Designing a minibinder against a YbjN domain-containing protein

The site on this YbjN domain-containing protein from Robiginitomaculum sp. posed a familiar chemical problem. Tryptophan and phenylalanine rings lay among charged and polar groups, so a binder had to shield oily surface from water without stranding those groups away from partners. All structures and binding outcomes described here came from a predictive model, and none was measured.

Target sequence: MNLEPKLEIDLETSSTWEDPLDEVEQFLSEEQIPFERPSETEIQFSVTGTWCEYPMWFRWLAGPALLQVGLGIDTRVPENRRSDVADLVVQINERLLVGHFDMWSGDRTLVFRHGQLFEAGQAIREPLIRKMSAAATEAAEYLVPALNFLLWSDKTVNQAVEAAMFDTVGEA

Starting binder, 79 residues: MESQEEIFLEMAREMLKVLRELIKENDPEDREDIKGIYKFAEKMVKVAEEDEDKDEELFKEFKETFDEIKELYEEWKKQ

Backbone model:
């Protein structure tokens, strides 16, 4: 591990999963989505959504046996809008069934994350990968219009969230 | 009795008002924001157009406003 994983627990060697991200590559290949693999433990790709392209990744953390999906939001958040956007994030997260958004304190980048823990011997299967990817993209499809409405109008956080429900209300 | 479509389109029109003002002011610091807002506006038009329950008159009014701003944006972009 090249990072300083102070929270990582040294349970046992995680070599029981020979290619933990193999199923991720399977999913991306079947969807004809180009990807990059910057390390043995990370795959990066993008998904086209209604509003924009979403940069995404899967990471495998061998210590806890955790598969993580992540999605970044490229919309710029000005410093003077930090408090309103934080409120928006809280309200969006309340409505999510899977995962959550955070705003990184250093640069106000919004990121979705969700992790799945595995027991020794559990298979990492493509249908789970597909559901994790869908959860991330569906969450972004909810957040992005609300965020843009909030940033580029004089409306409240509540109004921005309400307006964003146009495309998703019937599916909840 | 304000429908979800009316709420969405009212917000979309407010964004178009902001975009128009930014284009008129033409501050170099706003150039990336102008492009981003315009691209999002294009997506708003597509979403509103594809709504199977849309009110055709509300959509037409929104589309006309967008088309006016599209002309302003295209001229601005040539600079």
């Amino acid at each position: 591990m090249n990072l300083e994983p102070k929270l990582e627990i040294d349970l046992e060697t995680s070599s029981t999963w020979e290619d933990p991200l193999d199923e991720v590559e399977q999913f991306l290949s079947e969807e004809q989505i180009p990807f990059e693999r910057p390390s043995e433990t990370e795959i990066q790709f993008s998904v086209t959504g209604t509003w924009c392209e979403y940069p995404m990744w899967f990471r495998w953390l061998a210590g806890p046996a955790l598969l993580q999906v992540g999605l970044g939001i490229d919309t710029r958040v000005p410093e003077n809008r930090r408090s309103d956007v934080a409120d928006l994030v809280v309200q969006i997260n309340e409505r999510l069934l899977v995962g959550h958004f955070d705003m990184w304190s250093g640069d106000r980048t919004l990121v979705f994350r969700h992790g799945q823990l595995f027991e020794a011997g559990q298979a990492i299967r493509e249908p789970l990968i597909r559901k994790m990817s869908a959860a991330a993209t569906e969450a972004a499809e909810y957040l992005v219009p609300a965020l843009n409405f909030l940033l580029w109008s004089d409306k409240t956080v509540n109004q921005a969230v309400e307006a964003a429900m146009f495309d998703t209300v019937g599916e909840a | 009795m304000e429908s979800q479509e009316e709420i969405f389109l009212e917000m979309a029109r407010e964004m178009l008002k902001v975009l128009r003002e930014l284009i008129k002011e033409n501050d170099p610091e706003d150039r990336e924001d102008i492009k981003g807002i315009y691209k999002f506006a294009e997506k708003m038009v597509k979403v509103a157009e594809e709504d199977e329950d849309k009110d055709e008159e509300l959509f037409k009014e929104f589309k006309e406003t967008f088309d006016e701003i599209k002309e302003l944006y295209e001229e601005w972009k040539k600079q």

The binder met the site mainly through its first two helices. Each design below applied one or more swaps to the current lead, the best binder up to that point, and swapped residues always belong to the binder.

1. Met15Ile altered a helix 1 residue that rested against the target's Asn148, Phe149 and Trp152. Tighter binding was computed, and this design became the current lead. Ile15 kept the two rings but gave up Asn148. Elsewhere, binder Phe40 reached target Trp152 as binder Val18 and Asp33 drew away from it, and Asp33 lost its salt bridge to target Arg76. A shorter, less flexible side chain may have let the helices settle better around the rings.

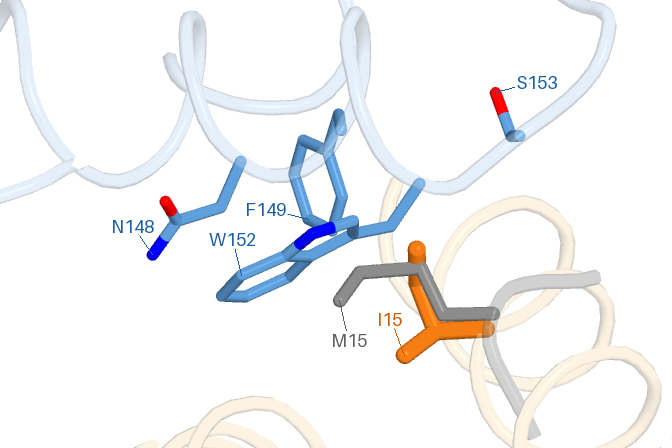
Met15Ile is shown with the old side chain in gray, the new one in orange, and target Asn148, Phe149 and Trp152 in blue. The close-ups each come from a single predicted structure, whose polar contacts are dashed; the discussion ignores those that don't recur across predictions.

2. Ile37Tyr + Phe40Trp enlarged two helix 2 residues. Ile37 had touched target Trp152, while Phe40 had spanned target Trp51, Pro145, Asn148, Phe149 and Trp152. With both swaps made, predicted binding went down sharply. The model could not place the binder reliably, so no new contacts could be read. Crowding was a plausible cause, though neither swap could be blamed alone.

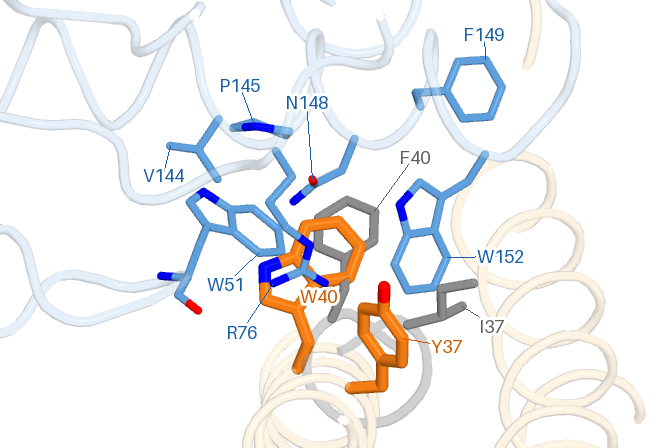
Ile37Tyr + Phe40Trp is shown with target Trp51, Pro145, Asn148, Phe149 and Trp152.

3. Phe8Trp enlarged a helix 1 ring that sat among the target's Trp51, Phe149 and Phe166. The prediction was strongly unfavorable. Of those three partners, Trp8 retained only Phe149. The fused rings of tryptophan probably could not adopt the position that had let a plain phenyl ring meet all three.

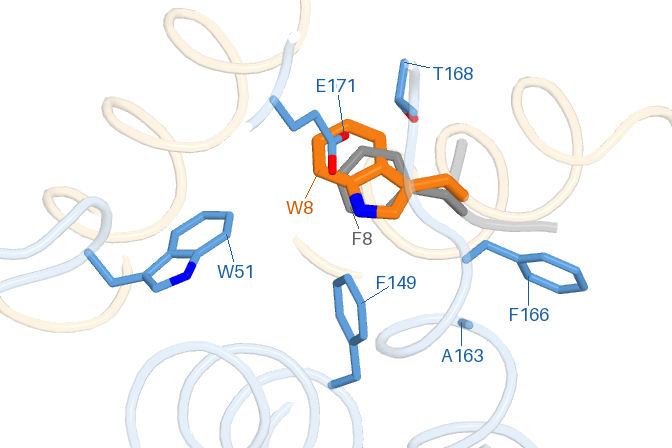
Phe8Trp is shown among target Trp51, Phe149, Ala163 and Phe166.

4. Glu14Ser + Lys43Met removed a charge from each helix. Glu14 had lain against target Lys155, and Lys43 against target Trp51. Weaker binding was computed for the pair. Ser14 formed a hydrogen bond to target Asp154, and Met43 touched target Thr50 as well as Trp51. Losing an acid beside the target's lysine may have outweighed these gains, but the two effects could not be separated.

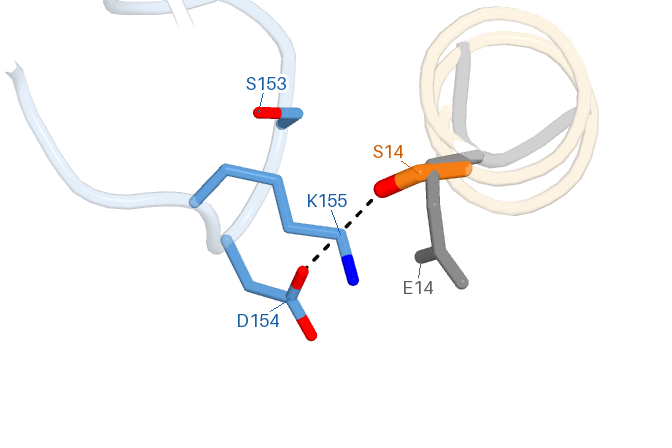
Glu14Ser is shown beside target Ser153, Asp154 and Lys155.

5. Val18Thr + Lys35Arg changed a helix 1 valine that only grazed target Trp152 and a helix 2 lysine with no lasting target contact. When these swaps were made, predicted binding went up, and both joined Met15Ile in the current lead. Thr18 pressed against target Trp152 and hydrogen-bonded to its backbone, while Arg35 still had no steady partner. Threonine offers a hydroxyl in nearly the shape of valine, making it the likelier contributor, although it was not tested alone.

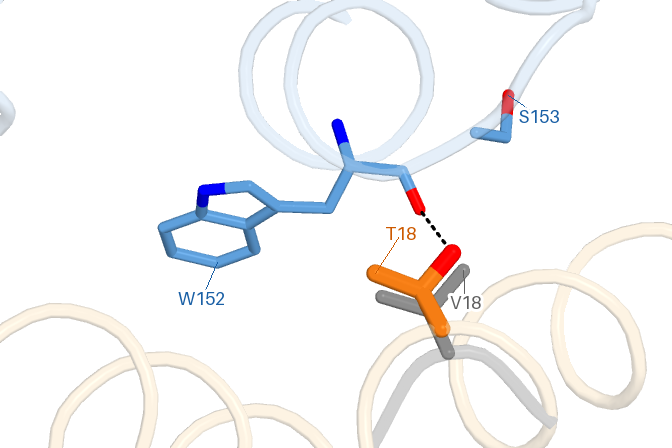
Val18Thr is shown next to target Trp152 and Ser153.

6. Phe8Tyr + Met44Trp changed two residues that shared target Phe149. Met44 approached it from helix 2, and Phe8 also met target Trp51 and Phe166. The combination was predicted to be highly unfavorable. Tyr8 exchanged its ring contacts for a hydrogen bond to target Asp167, while Trp44 lay against target Trp51 and Phe149. The hydroxyl may have drawn the ring toward polar surroundings, or the bulky tryptophan may have displaced it.

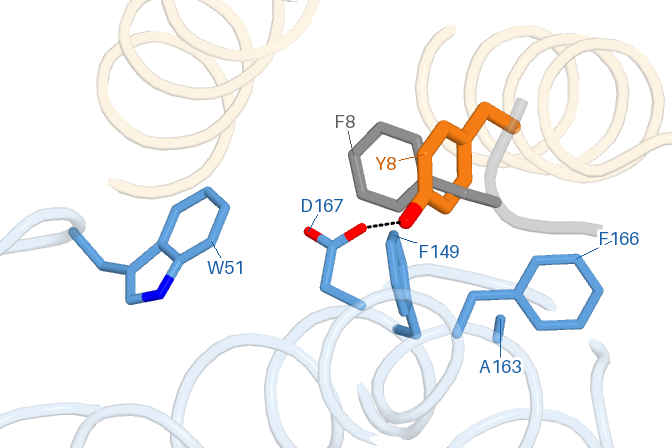
Phe8Tyr is shown with target Trp51, Phe149, Phe166 and Asp167.

7. Lys43Arg kept the positive charge on a helix 2 residue that leaned on target Trp51. The computed result was weaker binding. Arg43 retained Trp51, added target Thr50 and hydrogen-bonded to the backbones of target Gly49 and Thr50. However, binder Glu14 left target Lys155, and binder Phe40 left target Trp152. The new bonds perhaps failed to repay those losses and the cost of stripping water from arginine.

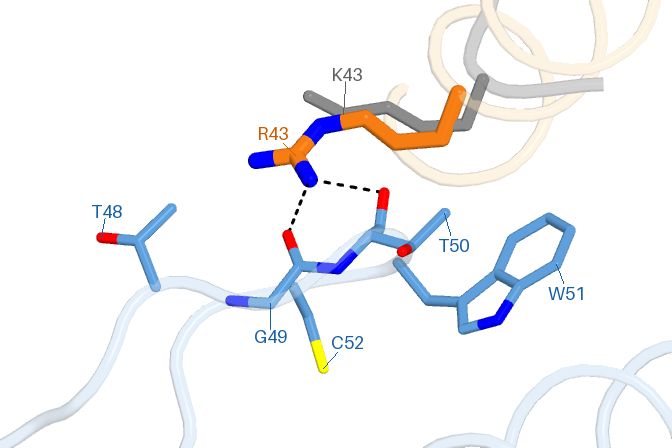
Lys43Arg is shown alongside target Gly49, Thr50 and Trp51.

8. Phe8Trp was tried again, now with Thr18 and Arg35 present, replacing the ring between target Trp51, Phe149 and Phe166. In this binder, the swap brought predicted binding down. Trp8 again held only Phe149. Binder Glu14 gained a salt bridge to target Lys155 and a hydrogen bond to the backbone of target Asp154, but these polar links apparently could not replace the aromatic packing.

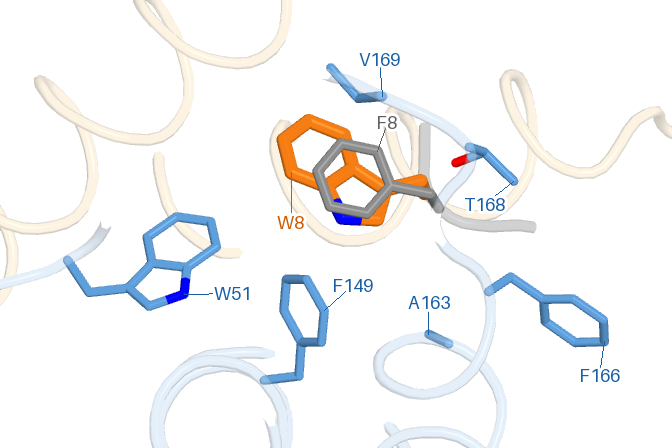
Phe8Trp is shown near target Trp51, Phe149, Ala163 and Phe166.

9. Gln4Arg placed a charge near the start of helix 1, where glutamine had brushed target Glu162, Met165 and Phe166. The swap was modelled as unfavorable. Arg4 made only glancing contact with Met165 and Phe166 and formed no salt bridge to the nearby target acids. Such small changes in contact did not explain the result.

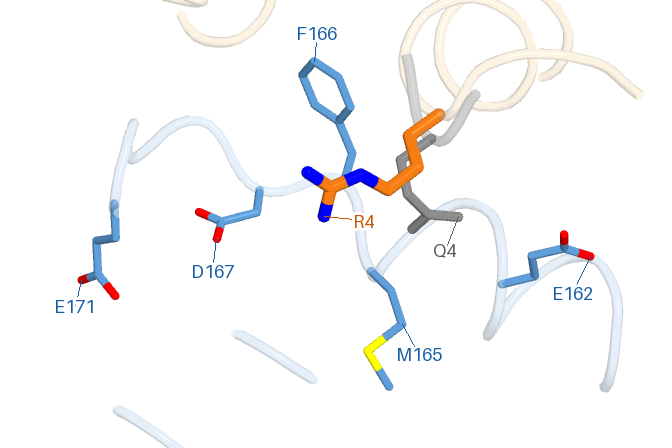
Gln4Arg is shown with target Glu162, Met165, Phe166 and Asp167.

10. Gln4Arg + Ile7Val combined the swap of that loosely engaged glutamine with the shortening of a helix 1 residue resting on target Glu162 and Ala163. Binding was computed to be weaker. Arg4 now lay against target Phe166 and Asp167, and Val7 kept both of isoleucine's partners. Since Gln4Arg had been a setback alone, it could have accounted for this one, with valine offering no evident rescue.

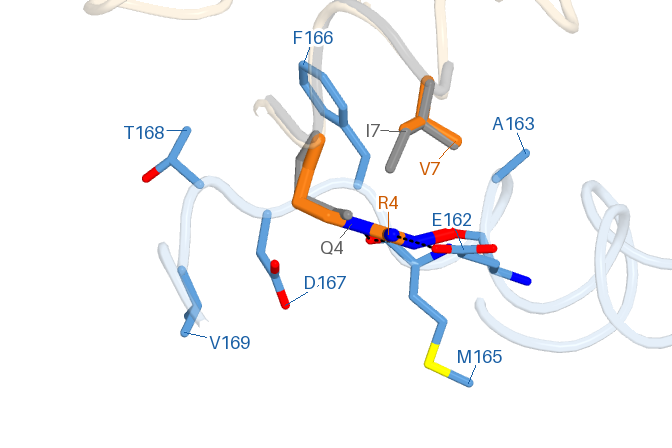
Gln4Arg + Ile7Val is shown with target Glu162, Ala163, Phe166 and Asp167.

11. Phe8Trp + Asp33Tyr changed the ring that met target Trp51, Phe149 and Phe166, along with a helix 2 acid that had no consistent target partner. With these swaps, expected binding fell steeply. Trp8 reached Phe149 and Phe166 but missed Trp51. Tyr33 touched and hydrogen-bonded to target Trp152, while binder Thr18 lost its packing there. The drop exceeded that for Phe8Trp alone in the same lead, suggesting that tyrosine competed with a useful contact.

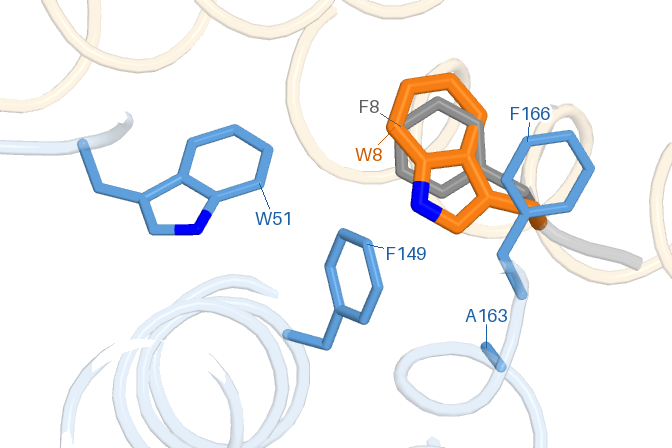
Phe8Trp is shown facing target Trp51, Phe149, Ala163 and Phe166.

12. Glu5Leu + Phe8Tyr altered two helix 1 neighbors of target Phe166, with Phe8 also touching target Trp51 and Phe149. The predicted effect was very unfavorable. The binder shifted on the target, leaving Leu5 without a stable contact and Tyr8 merely skimming Trp51 and Phe149. Both designs containing Tyr8 had thus lost ring packing, which suggested that a hydroxyl suited this oily spot poorly, though each carried a second swap.

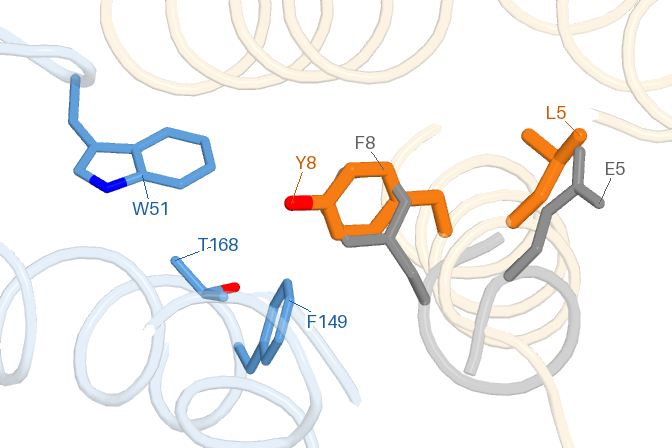
Glu5Leu + Phe8Tyr is shown near target Trp51, Phe149 and Thr168, with the old binder laid onto the new pose.

13. Met11Ile introduced branching in helix 1 where methionine had stretched across target Phe149, Lys155, Gln159 and Ala163. Computed binding was essentially unaltered, and the current lead was retained. Ile11 kept only Phe149 and Lys155. Meanwhile, binder Glu10 formed a salt bridge to target Lys155, and binder Glu14 hydrogen-bonded to the backbone of target Asp154. These gains may have balanced the shorter reach.

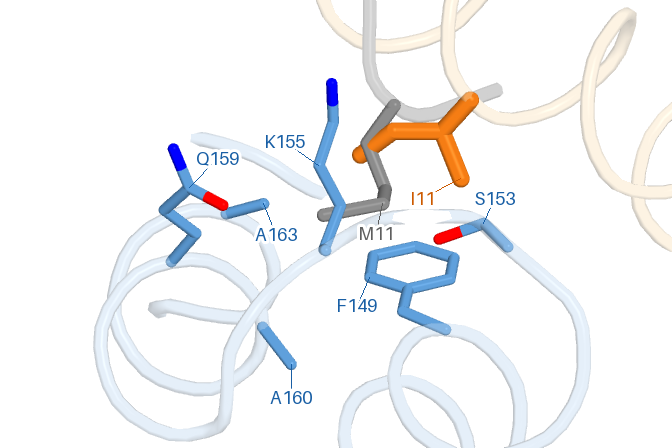
Met11Ile is shown with target Phe149, Lys155, Gln159 and Ala163.

14. Ile15Leu + Asp51Tyr changed the isoleucine against target Phe149 and Trp152 and a loop residue against target Phe166. Making both swaps lowered predicted binding. Each new side chain kept its predecessor's partners, but binder Thr18 no longer nestled against target Trp152. Moving the branch point at position 15 may have disturbed that neighbor, although an effect of the tyrosine could not be excluded.

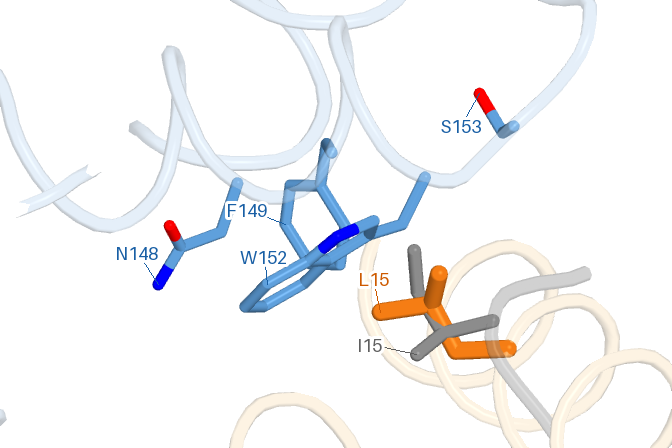
Ile15Leu is shown beside target Asn148, Phe149 and Trp152.

15. Glu14Gln + Phe40Tyr neutralized the acid next to target Lys155 and added a hydroxyl to the ring spanning target Trp51, Pro145, Asn148, Phe149 and Trp152. The model found the pair strongly unfavorable. Gln14 moved to target Ser153, and Tyr40 lost Pro145 and Phe149. Binder Met44 and Val47 also parted from target Phe149 and Phe166, respectively. The hydroxyl may have pushed helix 2 out of position, and the lost charge may have contributed.

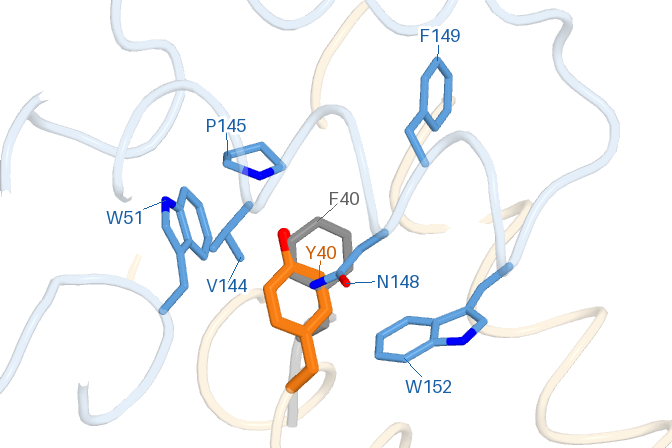
Phe40Tyr is shown among target Trp51, Pro145, Asn148, Phe149 and Trp152.

16. Met11His put a polar ring in place of the flexible chain touching target Phe149, Lys155, Gln159 and Ala163. Much weaker binding was computed. His11 kept all but Gln159 and hydrogen-bonded to Lys155. Because isoleucine had been tolerated with fewer partners, the likely problem was the burial of a rigid, polar group where a nonpolar one had fitted.

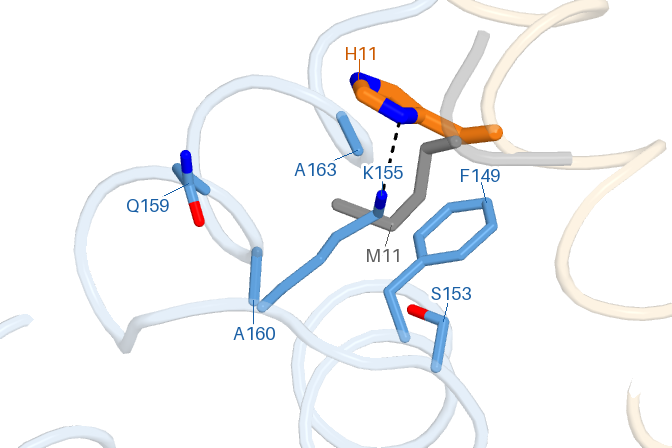
Met11His is shown near target Phe149, Lys155, Gln159 and Ala163.

The best binder overall was design 5, carrying Met15Ile + Val18Thr + Lys35Arg. It was predicted to bind more tightly than the starting binder, and its interface was modelled with confidence.

Final sequence: MESQEEIFLEMAREILKTLRELIKENDPEDREDIRGIYKFAEKMVKVAEEDEDKDEELFKEFKETFDEIKELYEEWKKQ

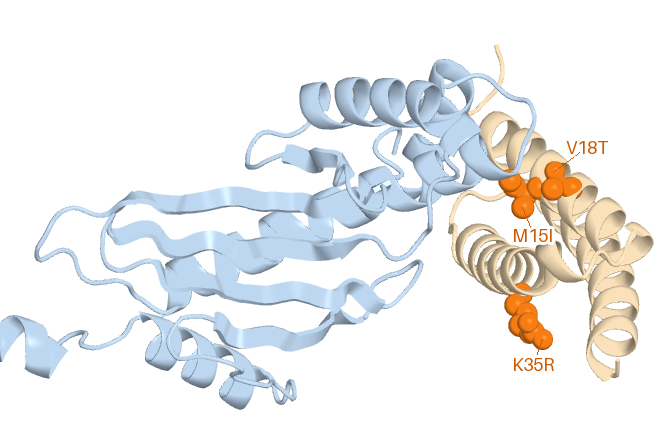
The whole final complex is shown with the target in pale blue, the binder in pale orange, and the side chains changed by Met15Ile + Val18Thr + Lys35Arg as orange spheres.

For this target, the predictions favored a closely fitted nonpolar surface over its Trp51, Phe149, Trp152 and Phe166. Binder positions 8 and 40 carried the center of that surface and did best as phenylalanine, with the clearest evidence at position 8. Position 11 suited a nonpolar chain, either methionine or isoleucine, and position 15 preferred isoleucine to methionine. Binder Ile7, Ile37, Met44 and Val47 completed the packing. At the edge, the favored binder had a small hydrogen-bonding threonine at 18, glutamate at 14, and lysine rather than arginine at 43, although the first two were never varied alone.

The predictions argued against tryptophan at binder position 8, histidine at 11 and arginine at 4. From paired swaps only, they also cautioned against tyrosine at 8 and either larger ring at 40. Added hydrogen bonds and salt bridges did not rescue designs that had lost their central aromatic packing, so the favored approach was to preserve that fit and add polar contacts only where they left it intact.